Replacements in a minibinder against a Bacillus cereus group protein

Target, Group-specific protein from the Bacillus cereus group: MLTQDQNITELKKQMNNIIQTLEKENQVKGKRMIDDIIKRYKSAVTILETKEHTSLSRVDFKIFGGVRAYLDCSSDYDNPVLGEMHKVEQSLQSILNESK

Starting binder, 93 residues: SGRVARLVYNILVYAGDGEVPPSKIEQVYDHLKNGEADKALDILEDLSYELDPDTVDHLLRYIIRVLEADPRFRDLAEKLKKVREAFLRRVAQ

Backbone model:
């Protein structure tokens, strides 16, 4: 767990960057699904800030599947945020696997 | 044609959830760039048998949308729709 502190700190930074990017995008688009994705990311940041890292569980986090949710509601298939969301989902899963 | 290949590459990487072998992603990308539509189709059809069904469903829907939007790829899109129809029949059993 001590080796994970830097990974969790970086993960939170990446999640906040995704939130900011999606908020800017959705000021123009106004899509409910993008707002839902933003809420999932905000919830994930709060959990990482408040819950004991040894107690983290996959069921705590709803950001998994976020790339597919975005692609279901948007035709912006070359948006750089896709790569950032994908990377965050992989990083979170890796952290959760080590917490088992 | 390069843009379509890039969009399909992005779909395979980011919506494939780590299931699509990188070598197959590169092969599909290269075939689409080189106008080798039937070879790209063969790889995508093989993936429809090999990957998790939820992943196949998402990938095929997104790739078909990209291909349909470009007149140069309309024939490939129609062939891929038939692959998707066959996939859906297999999972309905």
């Amino acid at each position: 767990m001590l080796t994970q502190d830097q990974n969790i700190t970086e993960l939170k930074k990446q999640m906040n960057n995704i939130i900011q990017t999606l908020e800017k995008e959705n000021q123009v688009k106004g899509k409910r699904m993008i707002d839902d994705i933003i809420k999932r990311y905000k919830s994930a940041v709060t959990i990482l800030e408040t819950k004991e890292h040894t107690s983290l569980s996959r069921v705590d986090f709803k950001i998994f599947g976020g790339v597919r949710a975005y692609l279901d509601c948007s035709s912006d298939y070359d948006n750089p945020v896709l790569g950032e969301m994908h990377k965050v989902e992989q990083s979170l899963q890796s952290i959760l696997n080590e917490s088992k | 044609s390069g843009r379509v290949a890039r969009l399909v590459y992005n779909i395979l990487v980011y919506a494939g959830d780590g299931e699509v072998p990188p070598s197959k992603i590169e092969q599909v990308y290269d075939h689409l760039k080189n106008g080798e539509a039937d070879k790209a189709l063969d790889i995508l059809e093989d993936l429809s048998y090999e990957l998790d069904p939820d992943t196949v469903d998402h990938l095929l829907r997104y790739i078909i949308r990209v291909l349909e939007a470009d007149p140069r790829f309309r024939d490939l899109a129609e062939k891929l729709k038939k692959v998707r129809e066959a996939f859906l029949r297999r999972v309905a059993q």

The site on the target comprises helical residues V67, R68, L71 and D72, a loop carrying S74, S75, Y77 and D78, and helical residues L82, G83, H86 and E89. Helix 1 of the starting binder faces mainly the loop and the helix after it, while helix 4 meets target R68, L71, D72 and Y77. All structures and binding outcomes here are computer predictions, not measurements.

1. The predicted affinity of Y62→V, in binder helix 4, is compromised. The tyrosine hydrogen-bonds to target D72 and the backbone of target R68, and rests against target L71 and D72. The mutant has no reliably modelled binding position. Valine lacks both the reach and the hydroxyl of tyrosine, which probably accounts for the loss. Y62 stays.

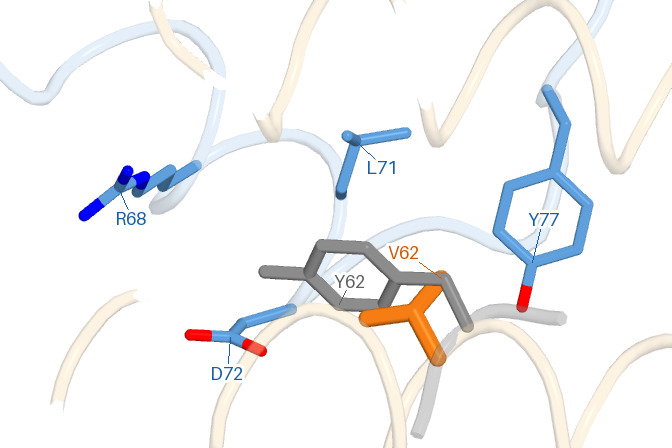
Y62→V with target R68, L71, D72 and Y77; in the close-ups the old side chain is gray, the new one orange and the target's residues blue. Dashes in these pictures mark polar contacts in a single prediction; the description keeps to bonds found in a majority of the models.

2. The computed affinity conferred by N10→W, in helix 1, trails far behind that of the starting design. The asparagine hydrogen-bonds to the backbone of target Y77, and with tryptophan the binder cannot be placed with confidence. A large ring may not fit where a small amide approaches the target's main chain.

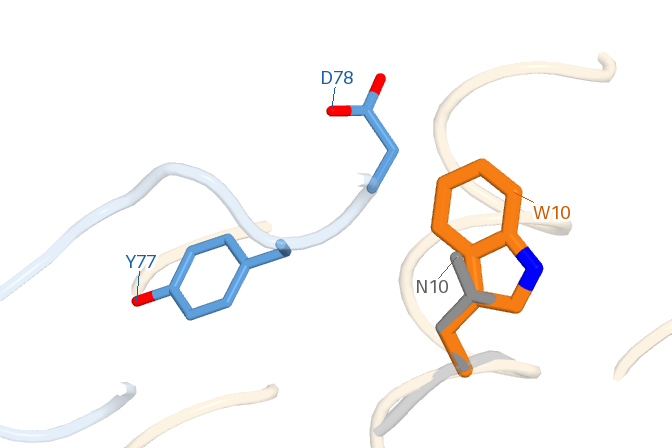
N10→W, with the mutant laid onto the earlier design's pose, beside target Y77 and D78.

3. According to the prediction, R3→I in helix 1 leaves the binder about as good at holding the target. The arginine forms a salt bridge with target D78, whereas isoleucine makes no lasting contact. This bridge appears dispensable, but removing it gains nothing, so the starting design remains the best so far.

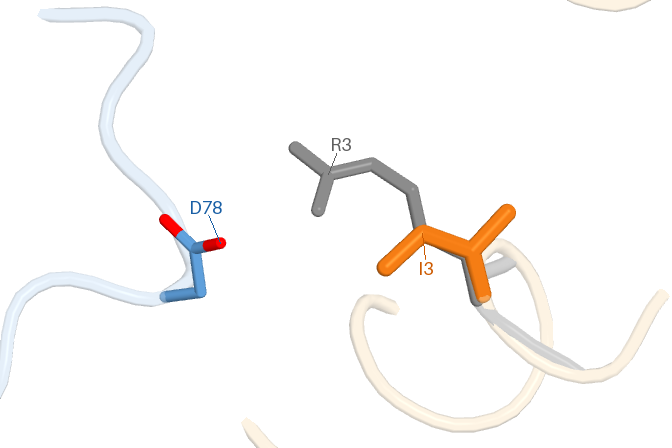
R3→I with target D78.

4. The sequence containing N10→V is predicted to bind more loosely. Valine's side chain cannot make the hydrogen bond to the backbone of target Y77, and the modelled complex is uncertain. Since a small and a large hydrophobic residue both do worse here, the loss of asparagine's polar contact is a likelier common cause than bulk alone.

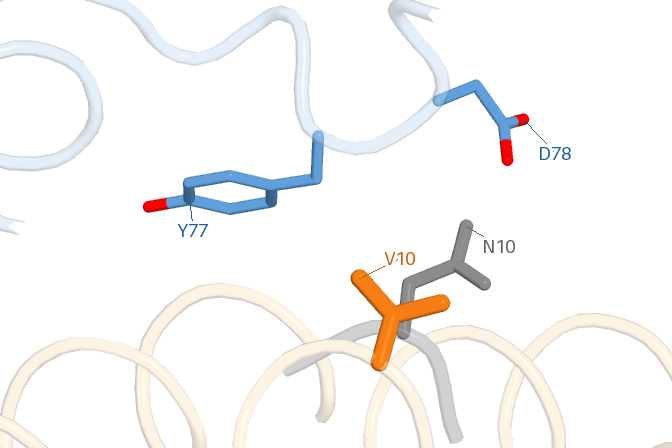
N10→V with target Y77 and D78.

5. Relative to the best design so far, H58→R in helix 4 is expected to bind far worse. The histidine lies against target R68, and the mutant finds no convincing position on the target. Setting one arginine beside another could cause repulsion, and it also gives up a compact ring that may suit this spot.

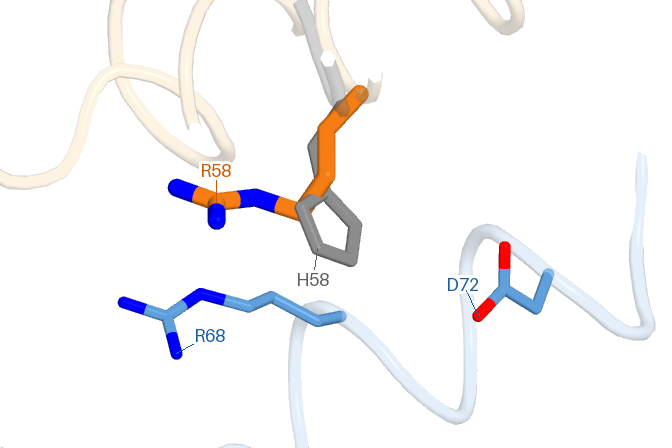
H58→R with target R68 and D72.

6. Predicted affinity for R74→K, in binder helix 5, is essentially unaltered. Neither side chain keeps in contact with the target, and the positive charge is conserved, so the interface has little to respond to. The replacement is not carried forward.

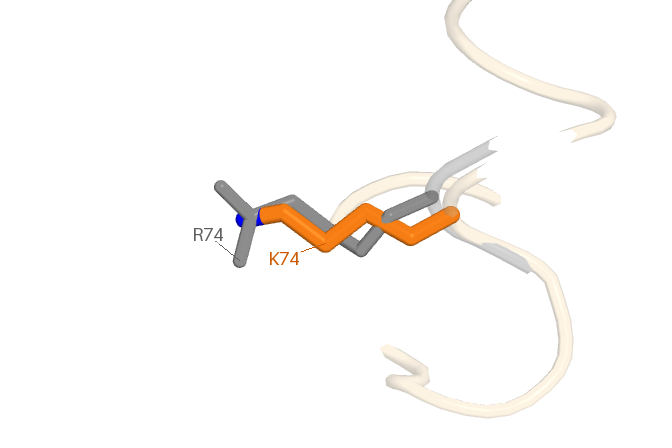
R74→K, with no target residue near enough to be drawn.

7. The modelled affinity conferred by R65→V, in helix 4, roughly equals that of the best design so far. Arginine hydrogen-bonds to target Y77 and the backbone of target L71. Valine instead sits against target Y77, and binder Y62 now touches that residue too. The new packing may offset the lost hydrogen bonds. R65 stays.

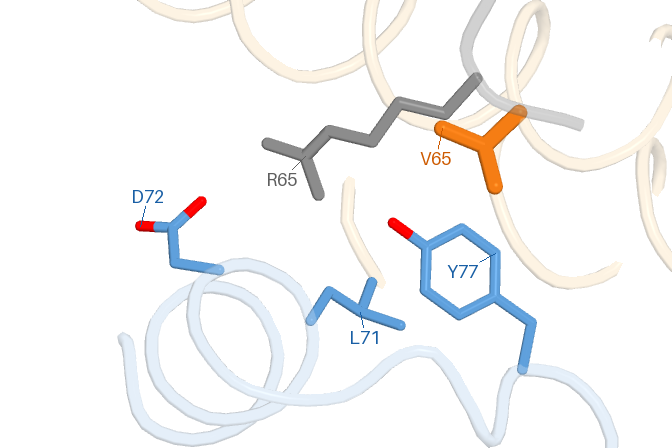
R65→V with target L71, D72 and Y77.

8. According to the prediction, I11→W in helix 1 makes the binder far worse at holding the target. Isoleucine nestles against target Y77, while the tryptophan mutant yields no trustworthy complex. Both residues are hydrophobic, so the likely problem is too little room for the larger one.

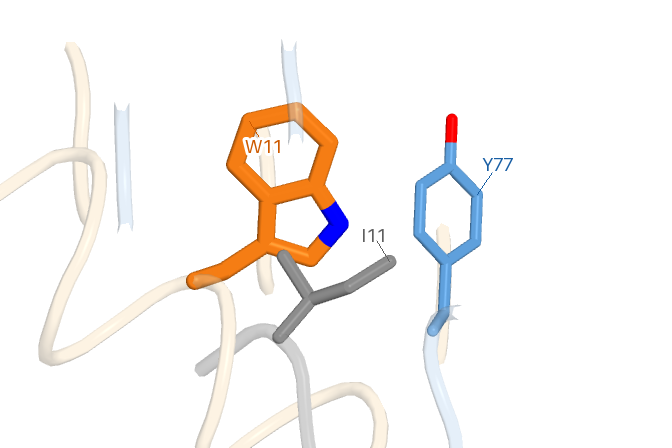
I11→W with target Y77.

9. The sequence containing H58→E is predicted to bind much more loosely. Glutamate could in principle pair with target R68, which the histidine touches, yet no dependable bound arrangement emerges. With both charges faring badly here, the shape of the flat, largely neutral ring seems to matter more than charge pairing.

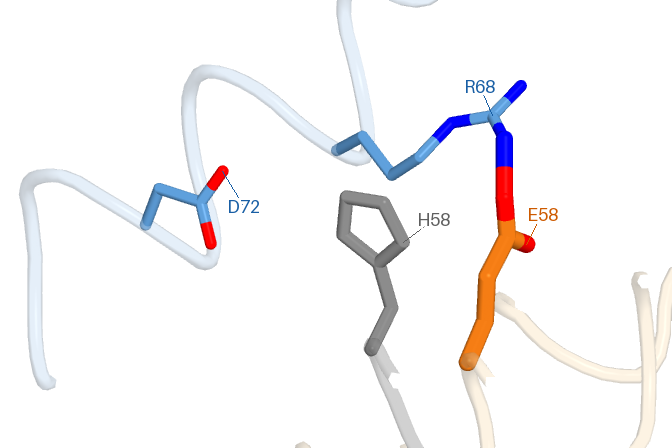
H58→E with target R68 and D72.

10. Relative to the best design so far, L7→R in helix 1 is expected to bind better. Leucine lies against target Y77 and D78. Arginine keeps that packing and adds a salt bridge to D78, a plausible source of the gain. This mutant becomes the best design so far.

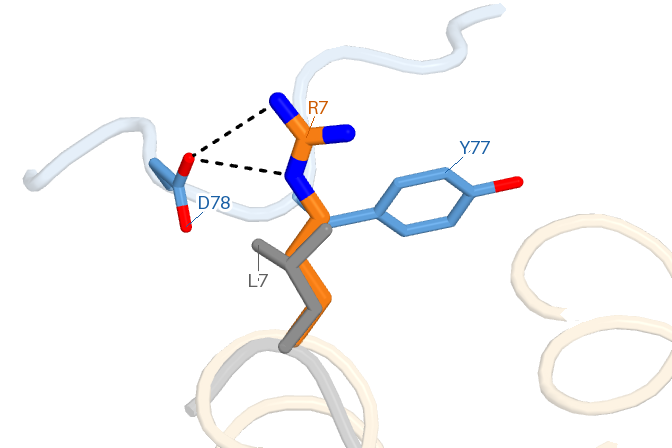
L7→R with target Y77 and D78.

11. Predicted affinity for R7→H together with T55→V, in helix 4, is compromised. Histidine still touches target Y77 but trades the salt bridge and packing with target D78 for a hydrogen bond. Valine loses the threonine's hydrogen bond to target R68, and the backbone of binder A15 also lets go of R68. New links, a salt bridge from binder D17 to target R68 and a hydrogen bond from binder R65 to the backbone of target S74, evidently do not compensate. Either replacement could be responsible, and neither is kept.

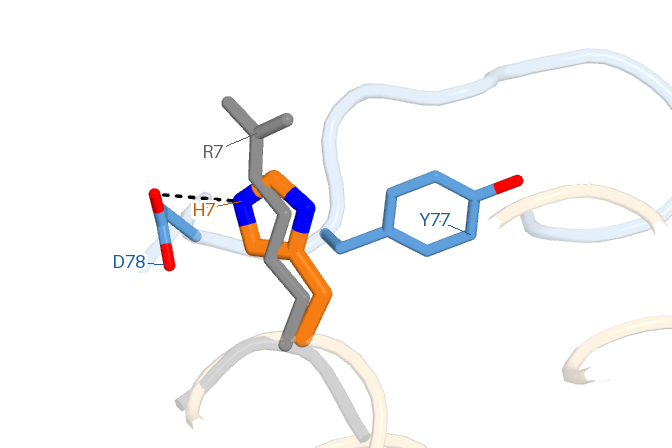
R7→H with target Y77 and D78.

12. The computed affinity conferred by R7→F exceeds that of the best design so far. Phenylalanine gives up the salt bridge but remains against target Y77 and D78. Binder R6 now bridges to target D78, binder N10 hydrogen-bonds to it, and binder R65 gains a hydrogen bond to the backbone of target S74. An aromatic ring may suit the target's tyrosine while neighbouring side chains satisfy the aspartate. F7 is carried forward.

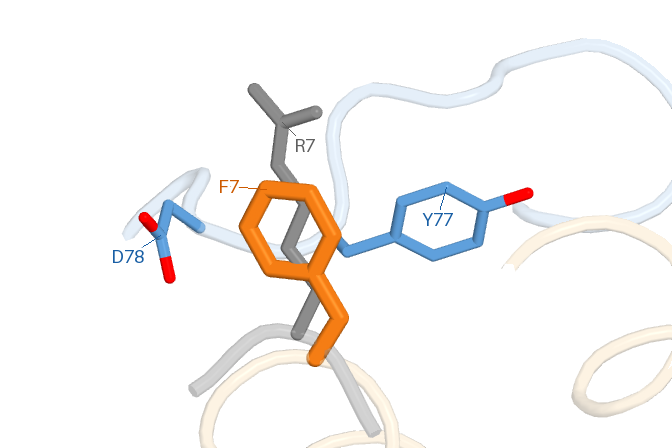
R7→F with target Y77 and D78.

13. According to the prediction, R6→H in helix 1 makes the binder no clearly better or worse at holding the target. Arginine's packing and salt bridge with target D78 shrink to a glancing contact, and binder N10 loses its hydrogen bond to D78, while binder R65 settles against target Y77. Again, a bridge to this aspartate seems expendable. R6 stays.

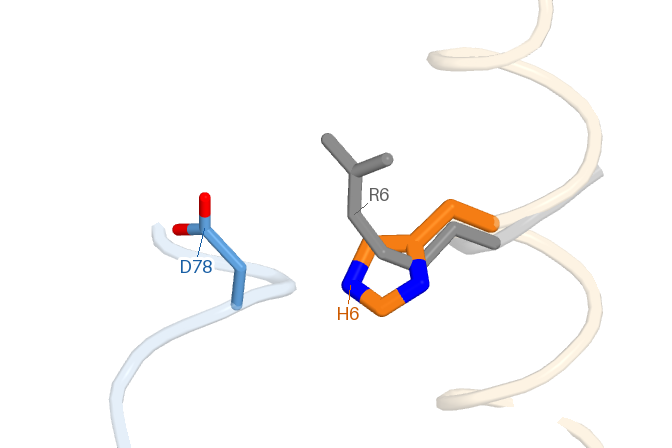
R6→H with target D78.

14. The sequence containing I11→V and F73→Y is predicted to bind more tightly. Valine, a carbon smaller than isoleucine, still rests on target Y77. Binder position 73 lies in a loop and has no persistent contact with the target as either residue. The contacts do not explain the gain, and neither replacement can be credited alone. Both are carried forward.

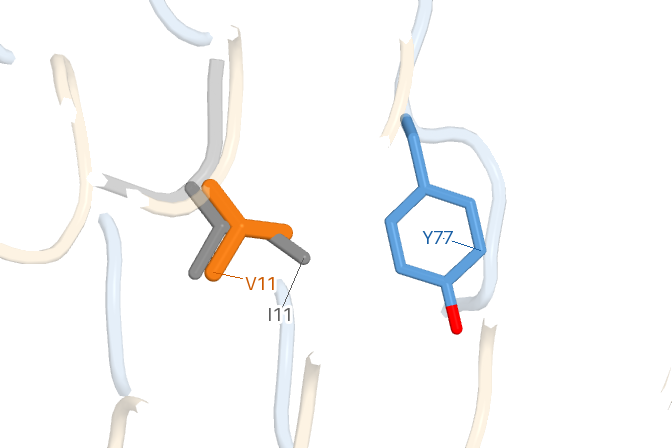
I11→V with target Y77.

15. Relative to the best design so far, which now carries F7, V11 and Y73, H58→R is expected to bind far worse. The arginine lies against target R68 as histidine does, but brings like charges together. Binder T55 and the backbone of binder A15 both lose their hydrogen bonds to R68. The disturbance around this target arginine probably outweighs any relief from binder D17 no longer sitting near the similarly charged target E89.

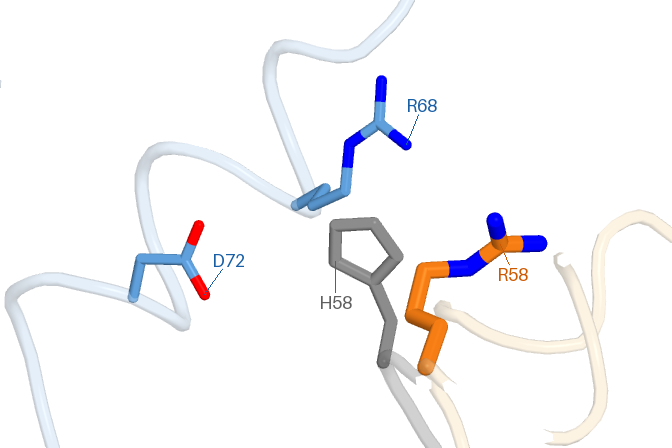
H58→R with target R68 and D72.

16. Predicted affinity for R65→S is severely compromised. Arginine hydrogen-bonds to target Y77 and the backbones of target L71 and S74, and the serine mutant cannot be reliably positioned. Valine is tolerated here in the starting design, so serine may be both too short for arginine's bonds and too small and polar for valine's packing. The different backgrounds make that comparison tentative.

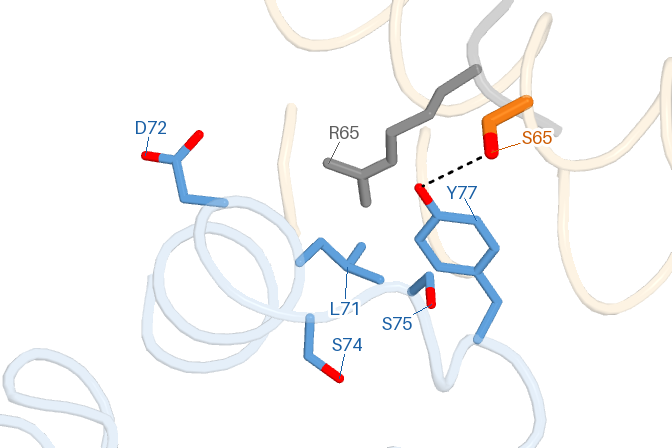
R65→S with target L71, D72, S74, S75 and Y77.

17. The modelled affinity conferred by Y14→R, in helix 1, trails that of the best design so far. Both side chains cover target L82, G83 and H86, so the contacts alone do not explain the drop. A flat ring may fit over the glycine better than a flexible, charged chain does. Y14 stays.

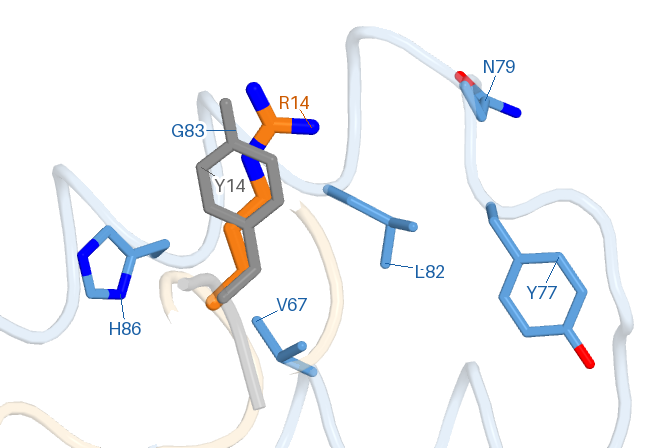
Y14→R with target V67, Y77, N79, L82, G83 and H86.

18. According to the prediction, R6→Q leaves the binder's hold on the target about the same. Glutamine keeps neither the packing nor the salt bridge with target D78, and the hydrogen bond from binder N10 to D78 goes too. As with histidine, these losses cost little, which suggests that the benefit of F7 does not rest on those polar contacts. R6 stays.

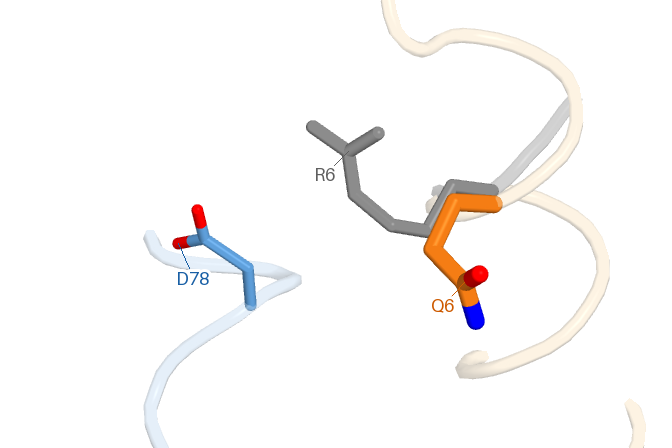
R6→Q with target D78.

The best design overall is mutant 14, which differs from the start by L7→F, I11→V and F73→Y. It is predicted to bind far better than the starting design, and its interface is modelled with confidence.

Final binder: SGRVARFVYNVLVYAGDGEVPPSKIEQVYDHLKNGEADKALDILEDLSYELDPDTVDHLLRYIIRVLEADPRYRDLAEKLKKVREAFLRRVAQ

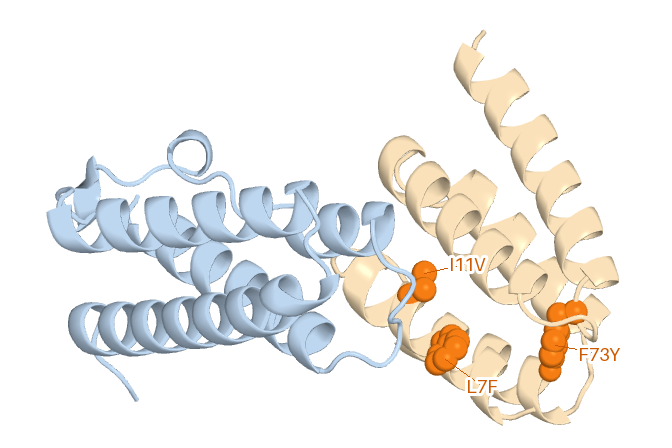
The whole final complex, with the target pale blue, the binder pale orange and the side chains that differ from the start as orange spheres.

The predictions favor a binder that surrounds target Y77 with well-fitted side chains. On helix 1, that means phenylalanine at position 7, a modest aliphatic residue at 11, and asparagine at 10 to reach the target's backbone. From helix 4, binder V66 adds packing, and position 65 suits a hydrogen-bonding arginine or, at least in the starting design, a valine that packs. Nearby, tyrosine is preferred to arginine at binder position 14, over target L82, G83 and H86.

Around target R68 and D72, the predictions favor histidine at binder position 58 and tyrosine at 62. Hydrogen bonds from binder T55 and the A15 backbone to target R68, and a salt bridge from binder R61 to target D72, accompany them, although their separate worth is untested. Salt bridges to target D78 from binder positions 3 and 6 appear optional. The predictions argue against arginine or glutamate at binder position 58, tryptophan at 10 or 11, valine at 10 or 62, and serine at 65.